# Nanobody design review: HopJ type III effector protein

Target, HopJ type III effector protein: MAQALLEQLKNGQAKFADVMSYIEQHYTHTPTAFQNGAQHNASTENQGSAKVFSFAQLNGLNPEDTLALFAEHYAVVLATPESTDHQNIRQFMQHGWQGIKFEGQALAAK

Starting nanobody (both chains numbered sequentially): QVQLVETGGGLVQAGGSLRLSCAASGRNLSDFVIAWFRQAPGTEREFVALILRNDRTFYADSVKGRFVISRDNDKNMAYLQMNSLKSEDTAIYYCGALDKKDLFGRKFRFKSGYWGQGTQVTVSS

A model of the two together, with the target as the first chain:
């Protein structure tokens, strides 16, 4: 499941919208609050990040492959090291899986 | 430790092309995200292009369609092909390399990677 998506990202073909579509095709999303390092995300916030992190966790992805799922947004972070945008990406780079805590189940396989 | 040396800069007419090279020694570039930044006098250093470890590339809007970043891991080289050059492309160009310890496990910062001394590109109109 995850391997085909990762291959598309490695080949430079997939954008973040494609990652979102892939997750939504295979999982039912429930808006869910989660902590990511210093960033608290309410169930009404950053649910694209909730989908990425939940999907990556369910599929056993390491941190590097997880960040690849953010596609062009990860590249923006790398290009702008001094910025404070995309806090979920920046926090995950710093804290990894140890900083992630969901308050419920964000994704359920279909 | 990795050392990076940029070459290929110089004086070029507007509309012309240059190819910058970034030679690495000490470690394999395959372990790094490679980026090019540039800085004109009196400005902050500006992102130009990057290539991820999986070879996915990204460009600043100002250079998209004109510049191509690439690398040759066998030669331990990275490149920036610059086409259709404009006077606003005049700057010192820096090659940078960021590995896992520069990207993960600590707060990501501009200075955490390895950088070359830069090469001057001057575009005359």
């Amino acid at each position: 499941m995850a391997q085909a998506l990762l291959e598309q990202l490695k080949n430079g073909q997939a954008k973040f919208a494609d990652v979102m579509s892939y997750i939504e095709q295979h999982y039912t999303h429930t808006p869910t609050a989660f902590q990511n390092g210093a960033q608290h995300n309410a169930s009404t916030e950053n649910q694209g990040s909730a989908k990425v992190f939940s999907f990556a966790q369910l599929n056993g992805l390491n941190p590097e492959d997880t960040l690849a799922l953010f596609a062009e947004h990860y590249a923006v972070v790398l290009a702008t090291p001094e910025s404070t945008d995309h806090q979920n990406i920046r926090q995950f780079m710093q804290h990894g899986w140890q900083g992630i805590k969901f308050e419920g189940q964000a994704l359920a396989a279909k | 430790q990795v050392q990076l040396v940029e070459t290929g800069g110089g004086l070029v007419q507007a509309g012309g092309s240059l190819r910058l090279s970034c030679a690495a020694s000490g470690r394999n570039l395959s372990d790094f995200v490679i980026a090019w930044f540039r800085q004109a006098p009196g400005t902050e250093r500006e992102f130009v292009a990057l290539i991820l470890r999986n070879d996915r590339t990204f460009y600043a809007d100002s250079v998209k369609g004109r510049f191509v970043i690439s690398r040759d891991n066998d030669k331990n080289m990275a490149y920036l092909q610059m086409n259709s050059l404009k006077s606003e492309d005049t700057a010192i160009y820096y090659c940078g390399a960021l590995d896992k310890k520069d990207l993960f496990g600590r707060k990501f910062r501009f200075k955490s990677g390895y950088w070359g001394q830069g090469t001057q590109v001057t575009v005359s109109s």

All structures and binding effects described here were computed, not measured.

## 1. Positions 53, 58, 100 and 104

With asparagine in place of Arg53, leucine in place of Phe58, glutamine in place of Lys100 and methionine in place of Phe104, the nanobody ranked far worse than the starting template. No reliable pose emerged. Likely costs were Arg53's salt bridge to target Glu64 and the aromatic packing of Phe58 (target Glu72, Ala75) and Phe104 (target Glu64, Leu67, Met93).

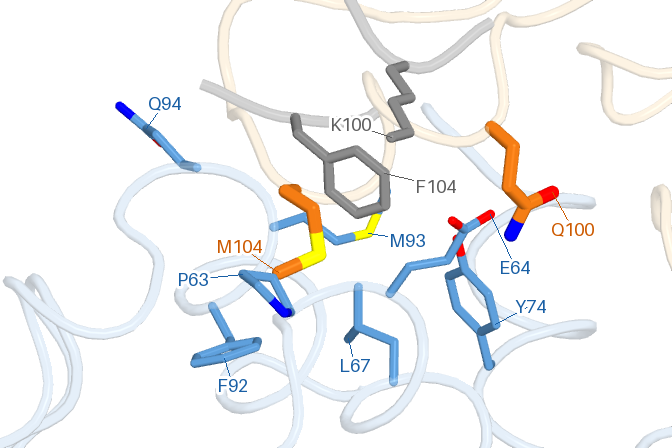
Met104 and Gln100 (orange) overlaid on the earlier pose, with the old side chains gray and target residues, including Glu64, Leu67 and Met93, blue. Throughout, dashed lines are the polar contacts of just the one model drawn; the discussion ignores those that don't recur across predictions.

## 2. Positions 33, 52 and 108

Tyrosine in place of Val33, phenylalanine in place of Leu52 and leucine in place of Phe108 came out far behind in the prediction. All three original residues lay against or near target Leu78. The new rings may have crowded it, although the pose was too uncertain to tell.

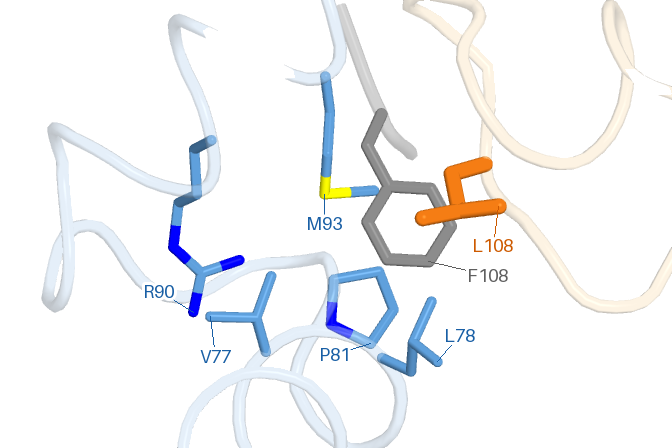
Leucine in place of Phe108, with target Leu78, Pro81 and Met93.

## 3. Positions 54, 104, 107 and 113

This design put glycine in place of Asn54, tyrosine in place of Phe104, arginine in place of Lys107 and aspartate in place of Gly113, and ranked worse. Its placement was unresolved. Phe104 had been the most engaged of these residues, making its added hydroxyl one suspect.

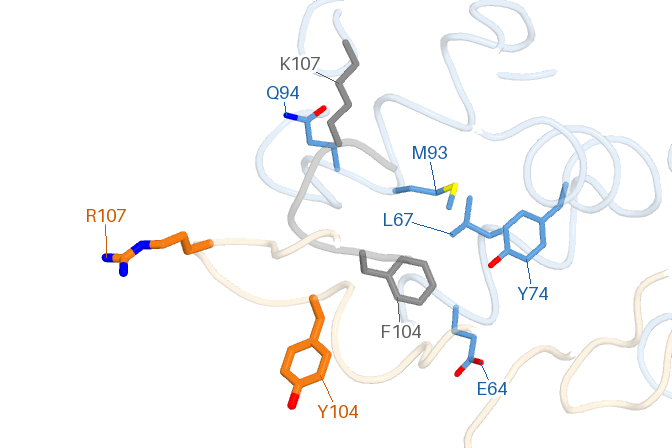
Tyr104 and Arg107 overlaid on the earlier pose, with target Glu64, Met93 and Gln94.

## 4. Position 54

Glycine in place of Asn54, alone, ranked better and became the template. Packing against target Lys10 dwindled, so contacts did not explain the gain. Glycine's backbone freedom may have suited the CDR2 loop.

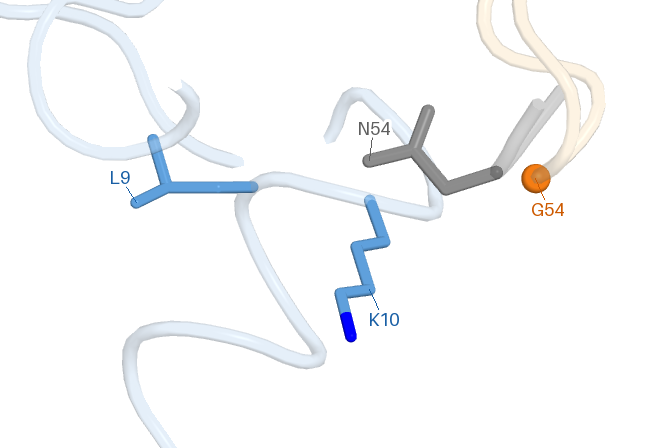
Glycine in place of Asn54, with target Leu9 and Lys10.

## 5. Positions 58, 107, 110 and 112

Tyrosine in place of Phe58, arginine in place of Lys107, leucine in place of Phe110 and tyrosine in place of Ser112 came out far ahead in the prediction, and all were carried forward. Where Ser112 had made no stable contact, Tyr112 hydrogen-bonded to the target's Leu78 backbone and joined Leu110 against Pro81. Tyr58 lay along target Ala75, Val76 and Ala79, while Arg107 had no lasting partner. The new CDR3 anchor at 112 plausibly helped, but was not tested alone.

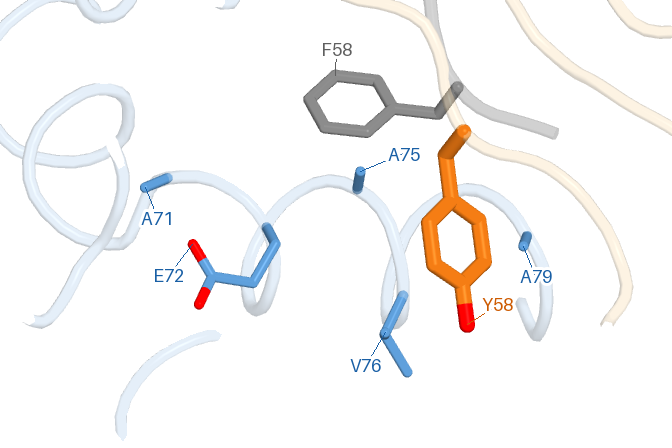
Tyrosine in place of Phe58, with target Ala75, Val76 and Ala79.

## 6. Positions 50, 54 and 104

Phenylalanine in place of Leu50, threonine in place of Gly54 and leucine in place of Phe104 ranked far worse, with no dependable pose. Leu50 had fitted against target Leu78 and Ala79, perhaps leaving too little room for a ring. The favorable glycine was also gone.

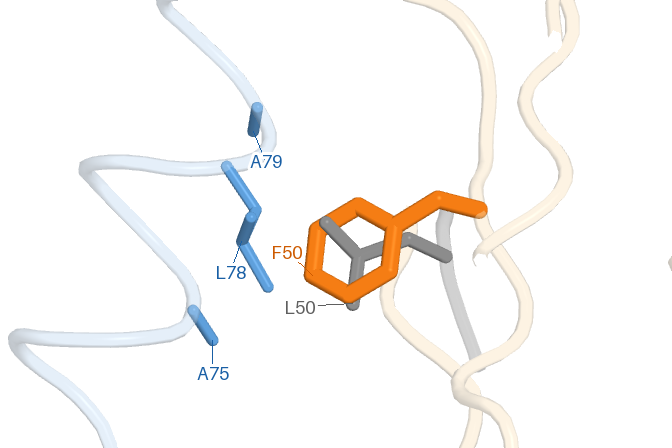
Phenylalanine in place of Leu50, with target Ala75, Leu78 and Ala79.

## 7. Positions 50, 54, 110 and 112

A design with isoleucine in place of Leu50, leucine in place of Gly54, valine in place of Leu110 and aspartate in place of Tyr112 ranked far worse. Val110 still met target Pro81, but Asp112 kept neither the tyrosine's packing nor its hydrogen bond. The binder shifted, losing Arg53's salt bridge to target Glu64; a new one from Arg56 to target Asp65 apparently could not compensate.

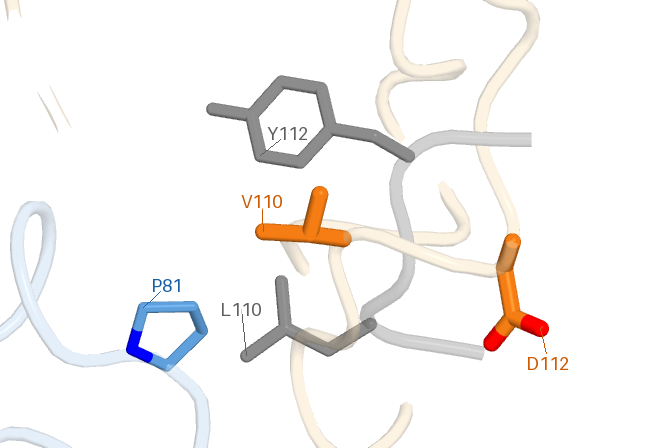
Val110 and Asp112 with target Pro81, the old binder overlaid on the new pose.

## 8. Positions 52, 98, 104 and 108

Alanine in place of Leu52, isoleucine in place of Leu98, tyrosine in place of Phe104 and proline in place of Phe108 fell far behind in the prediction. Ala52 gave up packing on target Tyr74 and Leu78, Pro108 missed target Met93, and Arg56 lost backbone hydrogen bonds to target Leu9 and Lys10. The cost was probably shared.

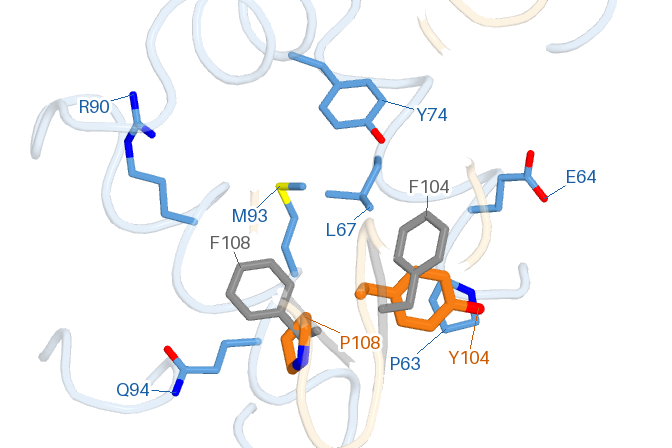
Tyr104 and Pro108 with target Pro63, Met93 and Gln94.

## 9. Positions 50, 105 and 110

With phenylalanine in place of Leu50, tyrosine in place of Gly105 and aspartate in place of Leu110, the design ranked far worse. It could not be placed reliably. Added bulk may have obstructed the fit, and a carboxylate would poorly replace leucine against the target's nonpolar Pro81.

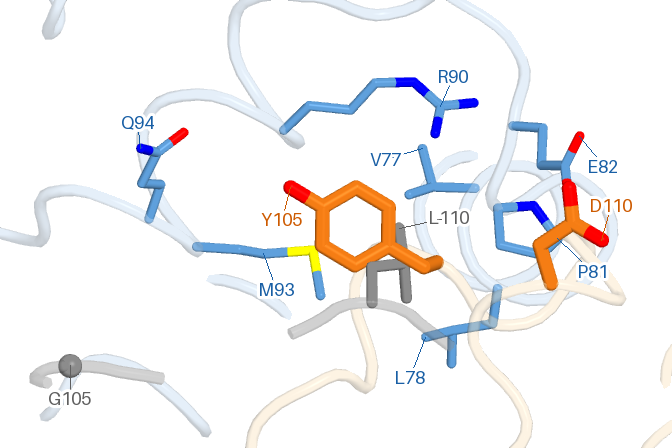
Tyr105 and Asp110 overlaid on the earlier pose, with target Pro81, Met93 and Gln94.

## 10. Positions 52, 56 and 112

Methionine in place of Leu52, phenylalanine in place of Arg56 and isoleucine in place of Tyr112 ranked far worse, leaving the pose in doubt. Arg56 had hydrogen-bonded to the target backbone at Leu9 and Ala14, and Tyr112 at Leu78. Neither replacement side chain could do so, a likely liability.

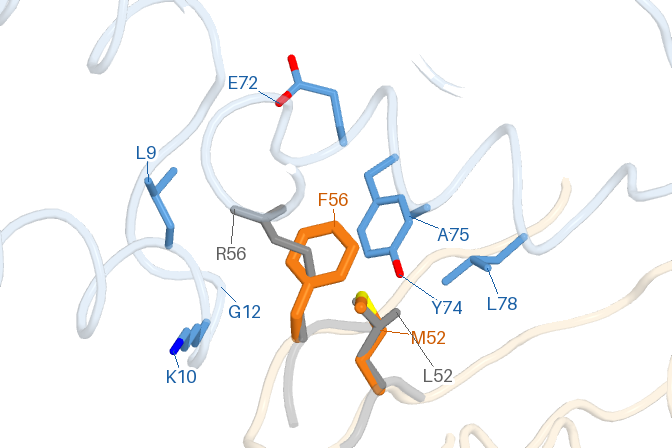
Phe56 and Met52 overlaid on the earlier pose, with target Leu9, Tyr74 and Leu78.

## 11. Positions 53, 98, 103 and 104

Serine in place of Arg53, phenylalanine in place of Leu98, lysine in place of Leu103 and isoleucine in place of Phe104 came out far behind in the prediction. No convincing complex emerged. Removing the salt-bridge partner of target Glu64 and putting a charge beside target Met93 may both have hurt.

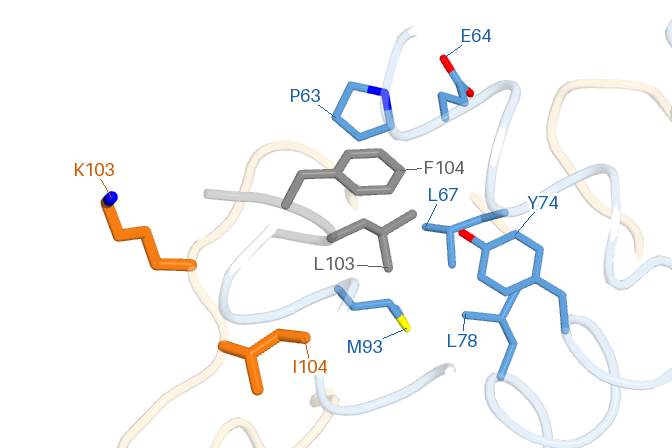
Ile104 and Lys103 overlaid on the earlier pose, with target Glu64, Leu67 and Met93.

## 12. Positions 56, 104 and 112

The combination of serine in place of Arg56, tryptophan in place of Phe104 and phenylalanine in place of Tyr112 ranked worse. Ser56 kept bonds to target Leu9 and Lys10 but lost Gly12, Ala14 and Ala71. Trp104 traded target Glu64 and Leu67 for Met93. Phe112 lost both the Leu78 bond and the Pro81 packing on the target, suggesting that the hydroxyl had helped seat the ring.

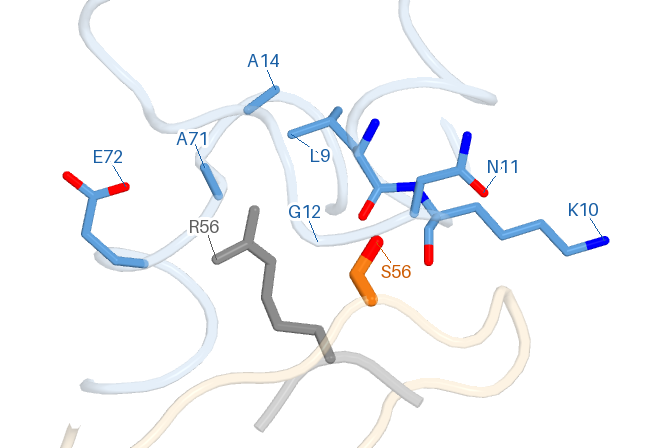
Serine in place of Arg56, with target Leu9, Lys10 and Ala14.

## 13. Positions 50, 103, 110 and 112

Tyrosine in place of both Leu50 and Leu110, phenylalanine in place of Leu103 and aspartate in place of Tyr112 ranked far worse. The binding mode remained unclear. Replacing interface leucines with rings while removing the Tyr112 anchor probably spoiled the fit around target Leu78, Pro81 and Met93.

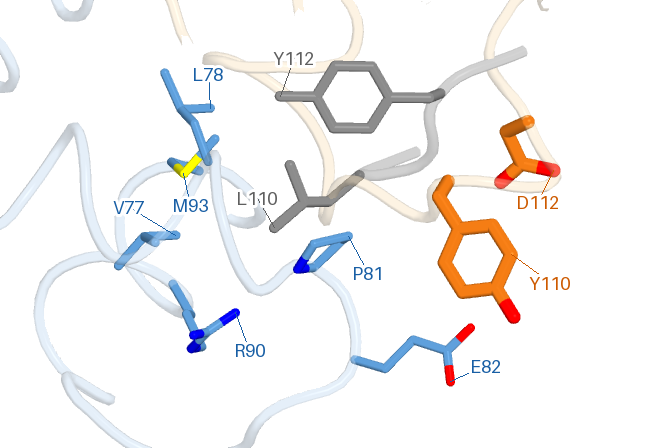
Tyr110 and Asp112 overlaid on the earlier pose, with target Leu78, Pro81 and Glu82.

## 14. Position 108

As a single change, proline in place of Phe108 ranked worse. The phenyl ring had rested on target Met93 and Gln94, whereas proline only grazed Gln94. Lost packing or a stiffer loop seemed to outweigh Leu110's new contacts with target Val77 and Leu78.

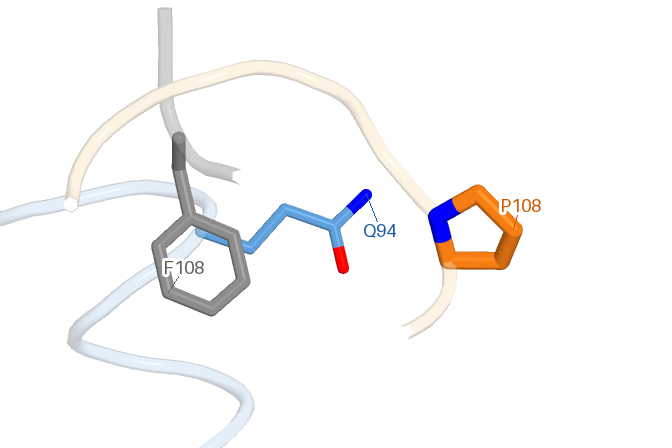
Pro108 with target Gln94, the old binder overlaid on the new pose.

## 15. Position 56

Threonine in place of Arg56 came out behind in the prediction. It retained a bond to the target's Leu9 backbone but lost Lys10, Gly12, Ala14 and Ala71, suggesting that this site rewarded reach as well as hydrogen bonding.

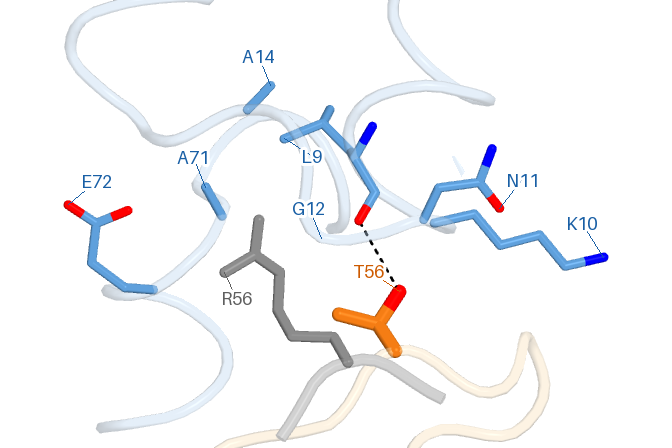
Threonine in place of Arg56, with target Leu9, Gly12 and Ala71.

## 16. Positions 103, 104, 108 and 110

With valine in place of Leu103, tyrosine in place of Phe104, proline in place of Phe108 and serine in place of Leu110, the design ranked far worse. The smaller side chains withdrew packing from target Met93 and Pro81. Tyr104 gained a hydrogen bond to target Glu64 and Lys111 a salt bridge to target Glu82, but these appeared a poor exchange for nonpolar coverage.

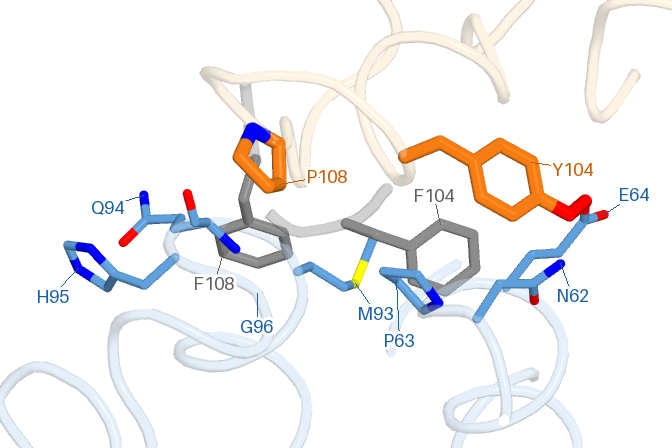
Tyr104 and Pro108 with target Pro63, Glu64 and Gln94, the old binder overlaid on the new pose.

## 17. Positions 50, 104 and 110

Serine in place of Leu50, isoleucine in place of Phe104 and tyrosine in place of Leu110 ranked far worse and yielded no trustworthy pose. Serine probably left target Leu78 and Ala79 poorly covered, though either CDR3 change could also have contributed.

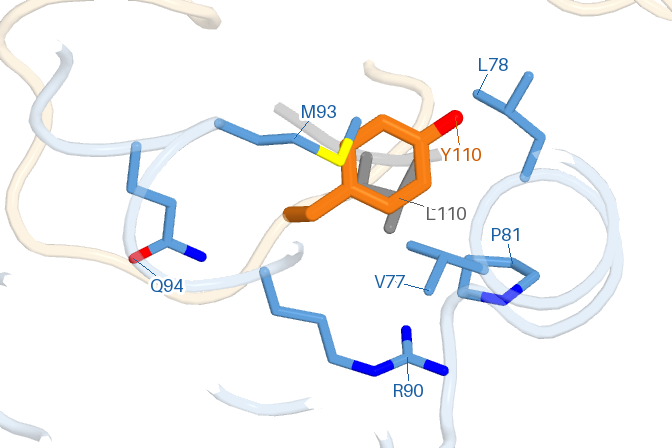
Tyrosine in place of Leu110, with target Val77, Pro81 and Met93.

## 18. Positions 52, 56 and 106

Threonine in place of Leu52, tyrosine in place of Arg56 and glycine in place of Arg106 came out ahead in the prediction and were kept. In a shifted pose, Tyr56 packed against target Leu9, Lys10, Asp65 and Ala68 and hydrogen-bonded to Asp65. Thr52 and Gly106 made only glancing contacts, while Tyr58 gained target Tyr74 and Leu110 gained target Met93. Tyr56 may have more than replaced arginine's backbone bonds, but its contribution was not isolated.

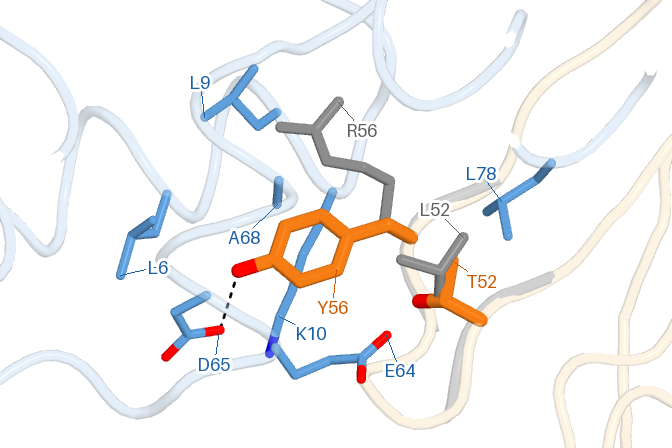
Tyr56 and Thr52 with target Leu9, Asp65 and Leu78, the old binder overlaid on the new pose.

## What the predictions favored

Design 18 was the overall best, ranking far better than the start with a confidently predicted interface. It carried Thr52, Gly54, Tyr56, Tyr58, Gly106, Arg107, Leu110 and Tyr112.

Its sequence: QVQLVETGGGLVQAGGSLRLSCAASGRNLSDFVIAWFRQAPGTEREFVALITRGDYTYYADSVKGRFVISRDNDKNMAYLQMNSLKSEDTAIYYCGALDKKDLFGGRFRLKYGYWGQGTQVTVSS

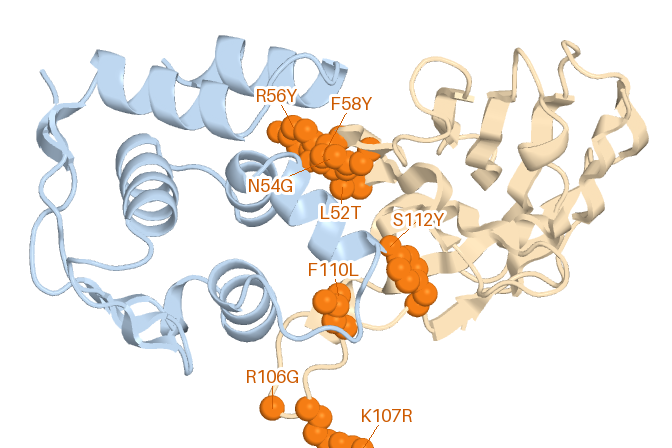
The final complex, with the target pale blue, the binder pale orange and side chains differing from the start as orange spheres.

The predictions favored nonpolar coverage of the target's Leu78, Ala79, Pro81 and Met93, supplied by binder Phe47 and leucines at 50, 103 and 110. Aromatic residues flanked this patch: Tyr58 against target Ala71, Tyr74 and Ala75, and Phe104 and Phe108 against target Gln94. The preferred polar anchors were Arg53 for target Glu64, Tyr112 for the target's Leu78 backbone, and a long hydrogen-bonding side chain, tyrosine or arginine, at 56. Glycine was favored at 54.

The clearest changes to avoid were threonine at 56 and proline at 108, each unfavorable alone. Rings at 50, small polar or charged residues at 110, and replacements of Arg53, Phe104 or Tyr112 appeared only in designs that ranked worse, but always alongside other changes, so those cautions were less certain.